# A nanobody against a mycobacterial three-helix bundle

Our target is a protein from Mycobacteriaceae that contains a three-helix bundle dimerization domain. The sequence may cover just one domain.

Here is the target: MSVPQEERAQIDAVERRLMQKYAEFPHDHVAGAVQHAYARFNKSKLRDFVPLLVERRASQELAKSADHRALTRPGAPQQAPARWRFALSLTRR

And here is our starting nanobody: QVQLQESGGGLVQAGGSLRLSCTASGRTGSILVVGWFRQAPGKDREFVAAIMDDGTTRDNAGSVKGRFTISRDNAKNTVYLQMNSLKPEDTAVYYCAAVREYELDDEDFYAYWGQGTQVTVSS

Co-folded model of the target and the binder:
Amino acid sequence: MSVPQEERAQIDAVERRLMQKYAEFPHDHVAGAVQHAYARFNKSKLRDFVPLLVERRASQELAKSADHRALTRPGAPQQAPARWRFALSLTRR
Amino acid sequence: QVQLQESGGGLVQAGGSLRLSCTASGRTGSILVVGWFRQAPGKDREFVAAIMDDGTTRDNAGSVKGRFTISRDNAKNTVYLQMNSLKPEDTAVYYCAAVREYELDDEDFYAYWGQGTQVTVSS
């Protein structure tokens, strides 16, 4: 199955959105996370969900990287980037 | 393991509105994404809209451009498609599809499909 040009454009938009959201990272780092997540779905048949799933997984990866950098730097600010505040109440799964 | 049932289809005049429902039963707590698709006679299946478990949505802006809104009610295990300003070209069988988080792997994912509901828009 060929990859539509529309799907590529949607992935490019995911990269753009995440570069804005995670501005503390170099653009190449954000693009790498998106491409890593995108490669996971190379064989998926229902391609219409792929850009949503890619954005979710790349966001999770970038959020984890942001938390790790904050935890490993002496005197790191307690202010996390737009982190989910419901960690104690996250029971949906 | 997940059963999906569409409802709310029917015959409507051009310019009218319908709300489709996709009700999930079974192991619904792991549903990651629900989407709506449609297929008109003699045409390929077309993506309409999808909603993630975190509320993030996407639609097919080219074909439905602001006329359709996807939403959900977790208490009822139901995803809705509100269709406004309906046109004869919206006539199709509408299907919902869902993916569970546990059906993902490194290469693909399994999707559950409903049986479809007919929407007919008369001029």

The site is a mostly helical stretch of the target, where Phe41, Leu46, Phe49, Leu52 and Leu53 lie among charged residues such as Arg40, Lys45, Asp48 and Arg56. The nanobody meets it with all three CDR loops and part of its framework. Numbering is sequential along each chain, with no antibody scheme.

Every structure and every effect of a sequence change is computed rather than measured. We compare each mutant with the parent, meaning the best design so far.

## M52V, T57F and F109L

In terms of binding the target, M52V, T57F and F109L are predicted to make the binder superior to the parent. The pose shifts. In CDR2, Val52 keeps methionine's contacts with target Leu52 and Arg56, while Phe57 lies across target Leu52, Glu55, Arg56 and Ser59, where threonine had no stable contact. In CDR3, Leu109 gives up phenylalanine's contacts, including target Phe41 and Phe49. The new ring may help by covering the helix, but we cannot divide the credit. All three substitutions go forward.

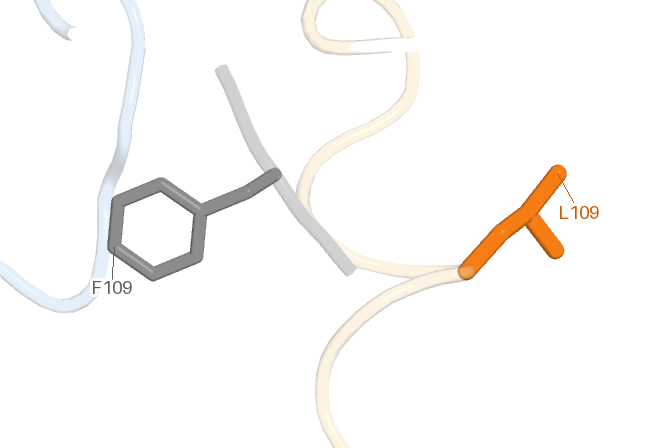
F109L, with the old binder overlaid on the new pose and no target residue near enough to draw; close-ups show old side chains in gray, new ones in orange and target residues in blue. In every panel, a dashed line is a polar contact in that particular model; the description keeps to bonds found in a majority of the models.

## D53G, R58K and D108Y

The predicted effect of D53G, R58K and D108Y on binding is detrimental. As the pose moves, Gly53 in CDR2 loses aspartate's salt bridge to target Arg56, and Tyr108 in CDR3 trades a bridge to target Lys45 for packing against Lys43. Binder position 58 only grazes target Leu52 either way. Removing acids that face basic residues plausibly costs something, so we keep the parent.

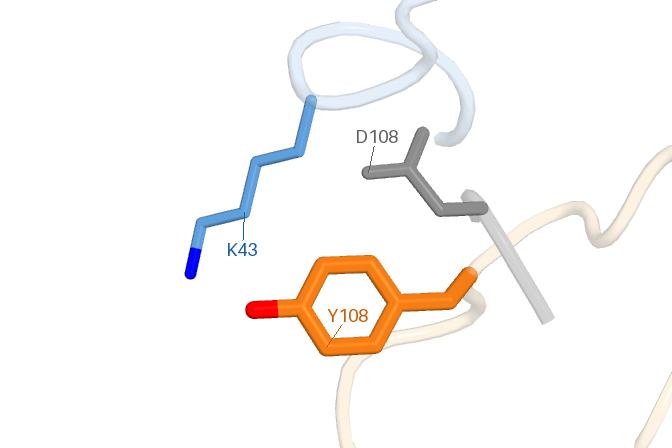
D108Y beside target Lys43, with the old binder overlaid on the new pose.

## D53Q and L104F

Per the model, binding after D53Q and L104F moves downward. The binder's neutral Gln53 cannot form a salt bridge with target Arg56, and its Asp108 lets go of target Lys45. CDR3 position 104 has no lasting contact with either side chain. Suspicion falls on the missing charge at 53, though it is not isolated here.

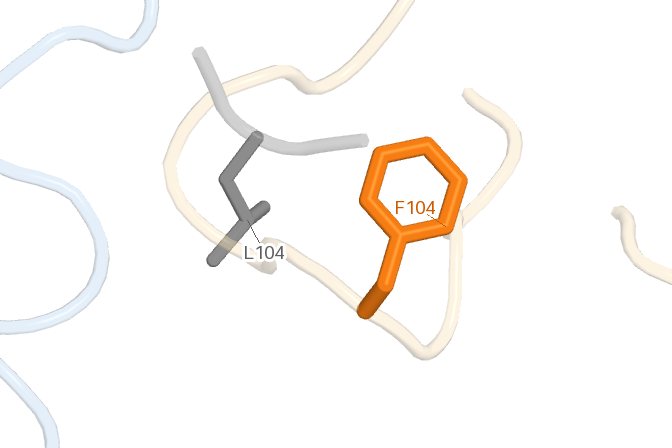
L104F, with the old binder overlaid on the new pose and no target residue within drawing range.

## V33T and V99Y

V33T with V99Y is expected to make the binder far inferior to the parent. Both valines, in CDR1 and CDR3, rest on target Phe49. Thr33 keeps that contact but loses target Leu53. Tyr99 reaches target Phe49 and Leu53 and hydrogen-bonds to Ser44. Notice that new contacts guarantee nothing: added polarity, added bulk or both may disturb this hydrophobic patch.

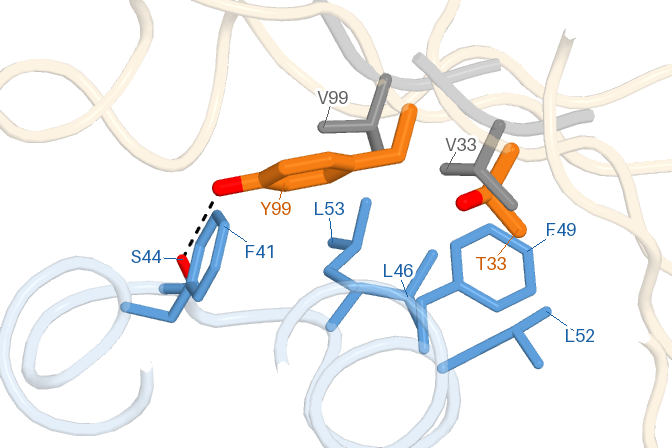
V33T and V99Y among target Phe41, Ser44, Leu46, Phe49, Leu52 and Leu53.

## A50E

The computed effect of A50E is severely detrimental. Ala50 in CDR2 sits against target Phe49, and with glutamate the model cannot place the binder reliably. A larger, charged group probably has neither room nor a partner there.

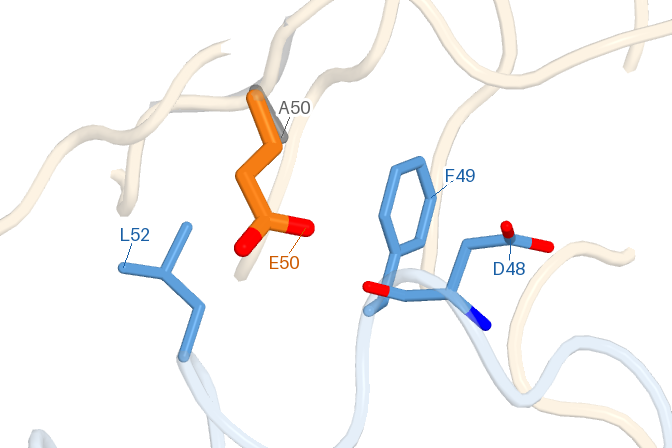
A50E overlaid on the parent's pose, near target Asp48, Phe49 and Leu52.

## V33Y and V52A

After V33Y and V52A, modelled binding drops steeply. The binder's Tyr33 keeps target Phe49 and Leu53 and adds Leu52, including a backbone hydrogen bond. Its Ala52, however, loses valine's hold on target Leu52 and Arg56. The pose changes: new contacts appear, but framework Phe37 leaves target Leu46 and framework Phe47 leaves target Asp48. Enlarging one side chain while trimming another seems to unsettle the fit.

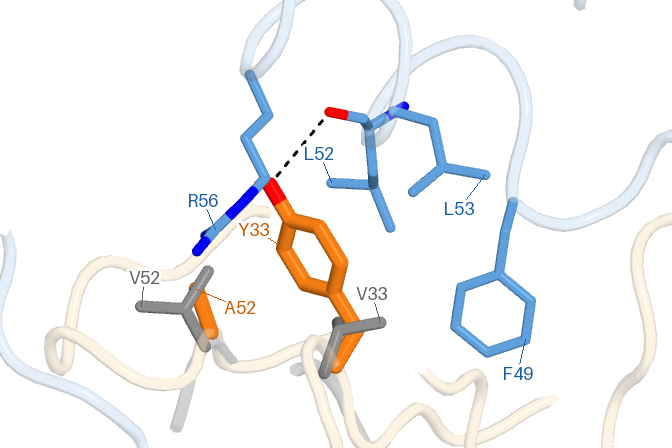
V33Y and V52A near target Phe49, Leu52, Leu53 and Arg56, with the old binder overlaid on the new pose.

## R58Q

R58Q leaves the binder's predicted affinity on par with the parent's. This CDR2 position merely brushes target Leu52, before and after. The pose shifts and binder Asp108 loses its bridge to target Lys45, which suggests that this bridge is dispensable. We stay with the parent.

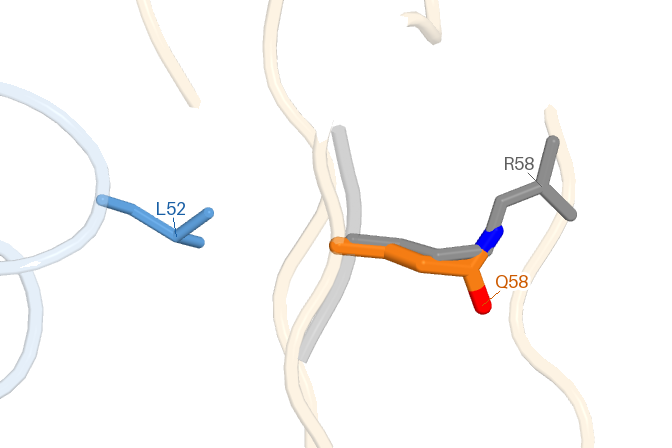
R58Q beside target Leu52, with the old binder overlaid on the new pose.

## V52L and F57V

V52L and F57V have a detrimental effect on predicted binding. Leucine at binder position 52 still meets target Leu52 and Arg56, but Val57 retains none of the ring's contacts. In the altered pose, binder Val33 also leaves target Leu53, and binder Phe47 leaves target Phe49. Valine may be too short at 57, although both substitutions could contribute.

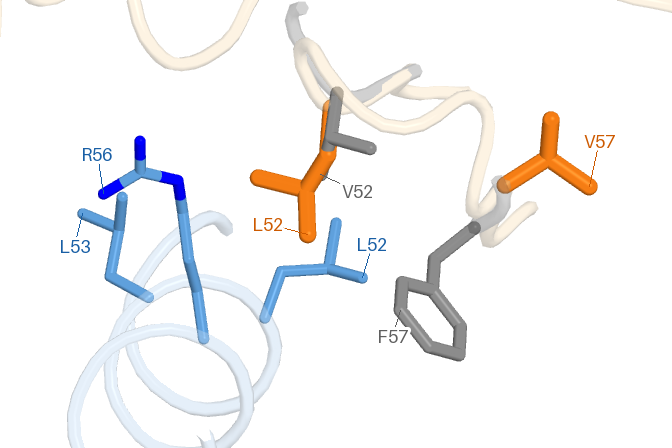
V52L and F57V near target Leu52, Leu53 and Arg56, with the old binder overlaid on the new pose.

## G35D

Per the model, G35D sends binding sharply downward, and no dependable pose emerges. Gly35 in CDR1 lies just at the edge of target Phe49. Aspartate likely forces bulk and charge into space that the ring needs.

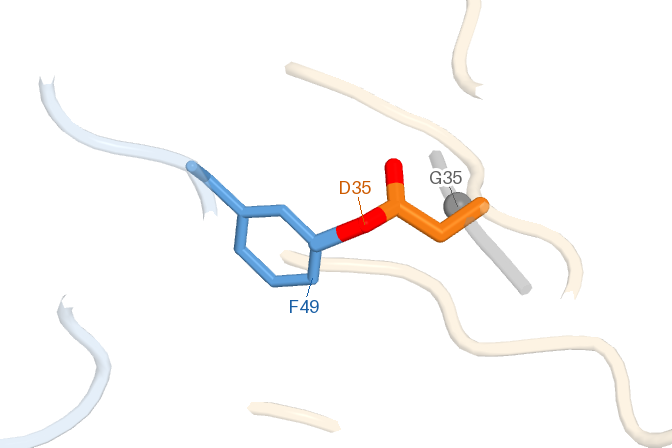
G35D beside target Phe49.

## D53E

D53E is predicted to make the binder inferior to the parent. Glutamate keeps the salt bridge to target Arg56, so charge alone is not enough. Binder Asp108 loses target Lys45, but that also happened with R58Q at no evident cost. The contacts leave this unexplained; perhaps the shorter acid has better geometry.

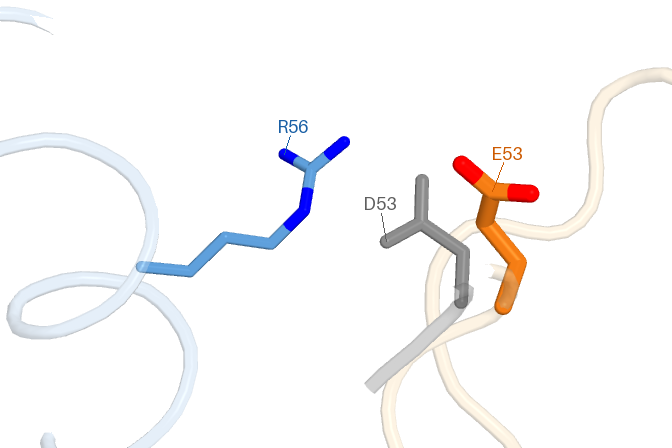
D53E facing target Arg56.

## A111Y

The predicted effect of A111Y is favorable. Ala111 in CDR3 had no stable contact. Tyrosine packs against the target's loop at Lys45 and Leu46, and hydrogen-bonds to Ser44 and the Lys45 backbone. A ring with a polar tip appears to suit this mixed surface, even though binder Asp108 gives up its bridge. This mutant becomes the parent.

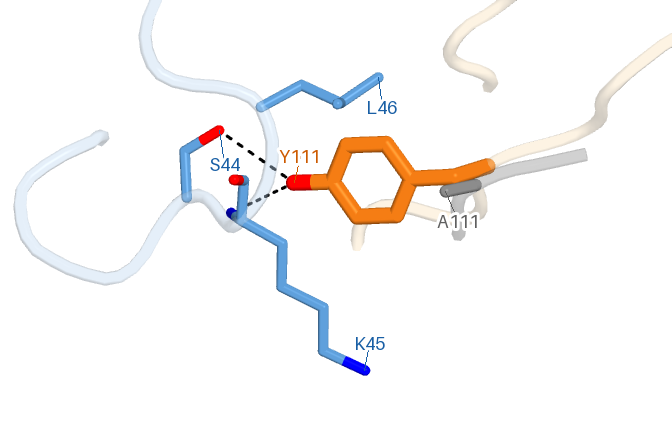
A111Y against target Ser44, Lys45 and Leu46.

## I51V

With I51V, computed binding moves downward. Either side chain at this CDR2 position scarcely reaches target Leu52. Yet binder Phe57 comes away from target Glu55, Arg56 and Ser59, while binder Arg58 gains hydrogen bonds to target Gln10 and the Asp48 backbone. Isoleucine may act indirectly, supporting the loop that presents the ring.

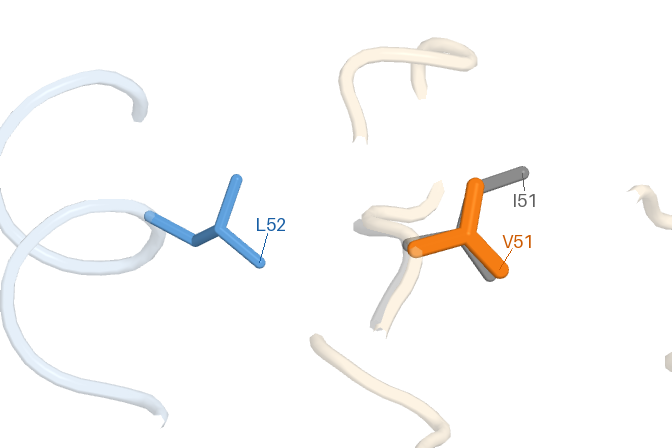
I51V near target Leu52.

## D53E, F57T and V99T

D53E, F57T and V99T together make the binder far inferior in the prediction, with no trustworthy pose. They alter the binder's partner for target Arg56, remove its ring from the helix and put a hydroxyl beside target Phe49. D53E was unfavorable alone, and the others probably compound the damage.

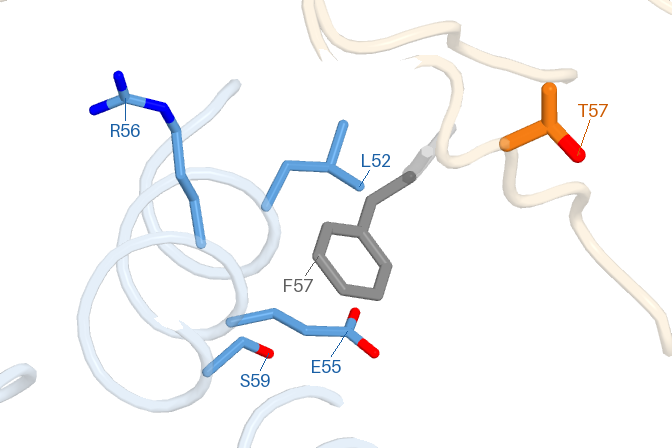
F57T near target Leu52, Glu55, Arg56 and Ser59.

## F57R, L104D and D106F

The modelled effect of F57R, L104D and D106F is about neutral. Binder Arg57 replaces the ring's packing with a salt bridge to target Glu55 and contact with target Arg17, a like charge. In CDR3, Phe106 packs on target Arg40 where aspartate formed a salt bridge, and position 104 stays out of contact. Gains and losses may cancel. The parent stands.

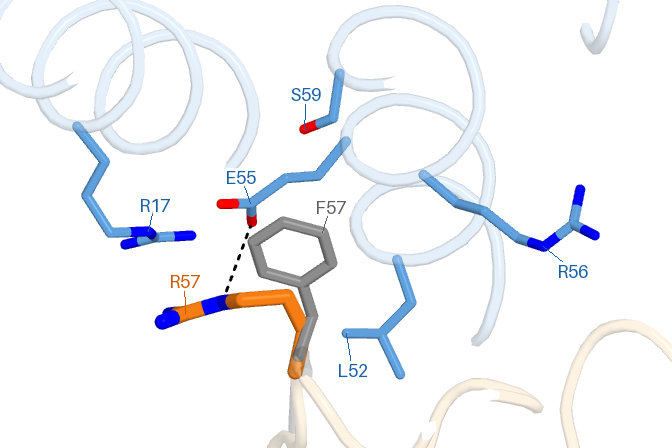
F57R among target Arg17, Leu52, Glu55, Arg56 and Ser59.

## A50V and V99L

Per the model, binding falls a long way after A50V and V99L, and the pose becomes uncertain. Both binder positions touch target Phe49 in the parent, and both grow while staying hydrophobic. That points to crowding, though we cannot say at which position.

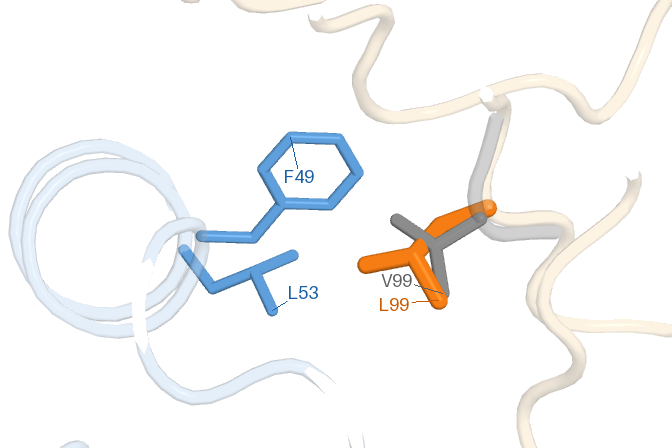
V99L overlaid on the parent's pose, near target Phe49 and Leu53.

## F57N

F57N is expected to leave the binder inferior to the parent. Asparagine touches target Leu52 and hydrogen-bonds to Glu55, but loses the ring's contacts with Arg56 and Ser59. This single substitution suggests that a small polar group cannot replace broad coverage of the helix.

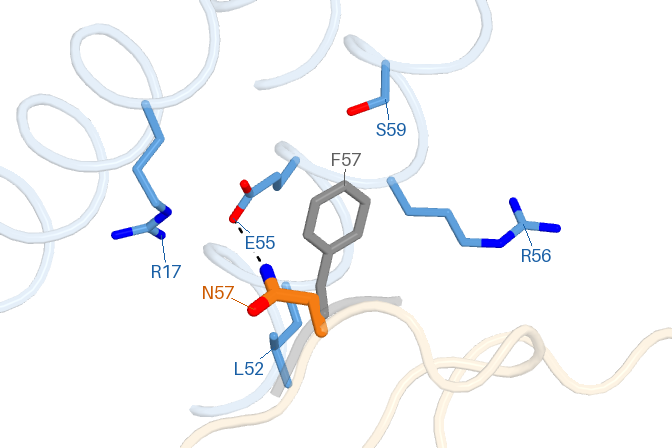
F57N among target Arg17, Leu52, Glu55, Arg56 and Ser59.

## V33Q

The predicted effect of V33Q is strongly detrimental, and the model settles on no reliable pose. Binder Val33 nestles against target Phe49 and Leu53. As with threonine and tyrosine here, glutamine brings a polar group to a spot that apparently prefers compact hydrocarbon.

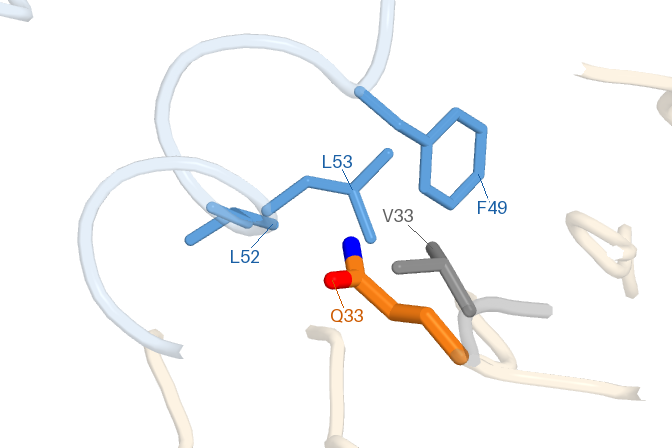
V33Q near target Phe49, Leu52 and Leu53.

## V34T and D105H

After V34T and D105H, modelled binding moves upward. CDR1 position 34 only skims target Phe49, and CDR3 position 105 has no stable contact, before or after. The contacts do not explain the gain, and neither substitution is isolated. We keep both.

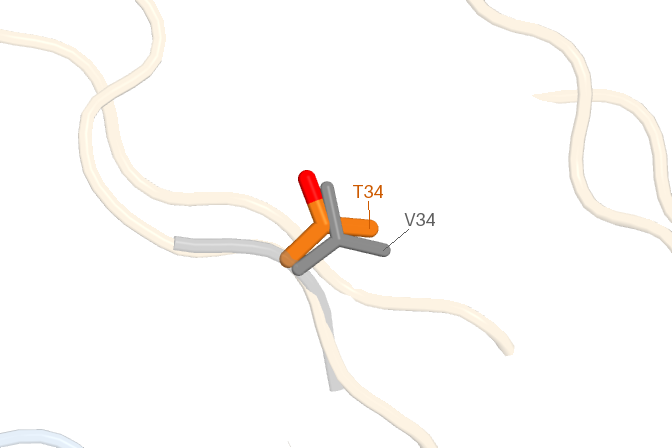
V34T, with no target residue close enough to draw.

## What this target wants from a binder

Our best design carries V34T, M52V, T57F, D105H, F109L and A111Y. Its interface is modelled with confidence, and it is predicted to bind far better than the starting nanobody.

Here is its sequence: QVQLQESGGGLVQAGGSLRLSCTASGRTGSILVTGWFRQAPGKDREFVAAIVDDGTFRDNAGSVKGRFTISRDNAKNTVYLQMNSLKPEDTAVYYCAAVREYELHDEDLYYYWGQGTQVTVSS

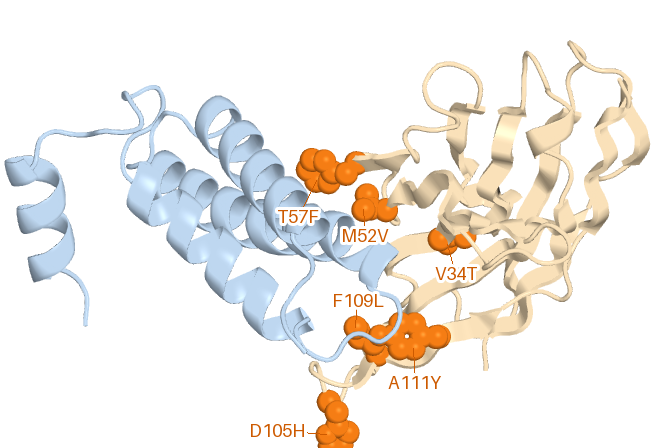
The final complex, with the target in pale blue, the binder in pale orange and side chains that differ from the start as orange spheres.

The predictions favor a snug, nonpolar seat for target Phe49, made from binder Val33, Ala50 and Val99, with Gly35 leaving room. Framework Phe37, Phe47 and Trp113 extend this surface over target Leu46, Asp48 and Phe49.

Along the helix, they favor binder Asp53 facing target Arg56, with Val52 packed alongside and Ile51 retained. Binder position 57 seems to need a large side chain: phenylalanine serves, and arginine holds level in combination with other substitutions.

At the target's loop, they favor binder Tyr111, which combines packing with hydrogen bonds. In the final model, binder Leu109 also reaches target Phe41 and Ser44, and binder Glu101 and Asp106 pair with target Arg40, though these contacts are not shown to be essential.

What should we avoid? The predictions disfavor shrinking binder position 57 or replacing Asp53, even with glutamate. Above all, they disfavor adding bulk, polarity or charge to the seat around target Phe49.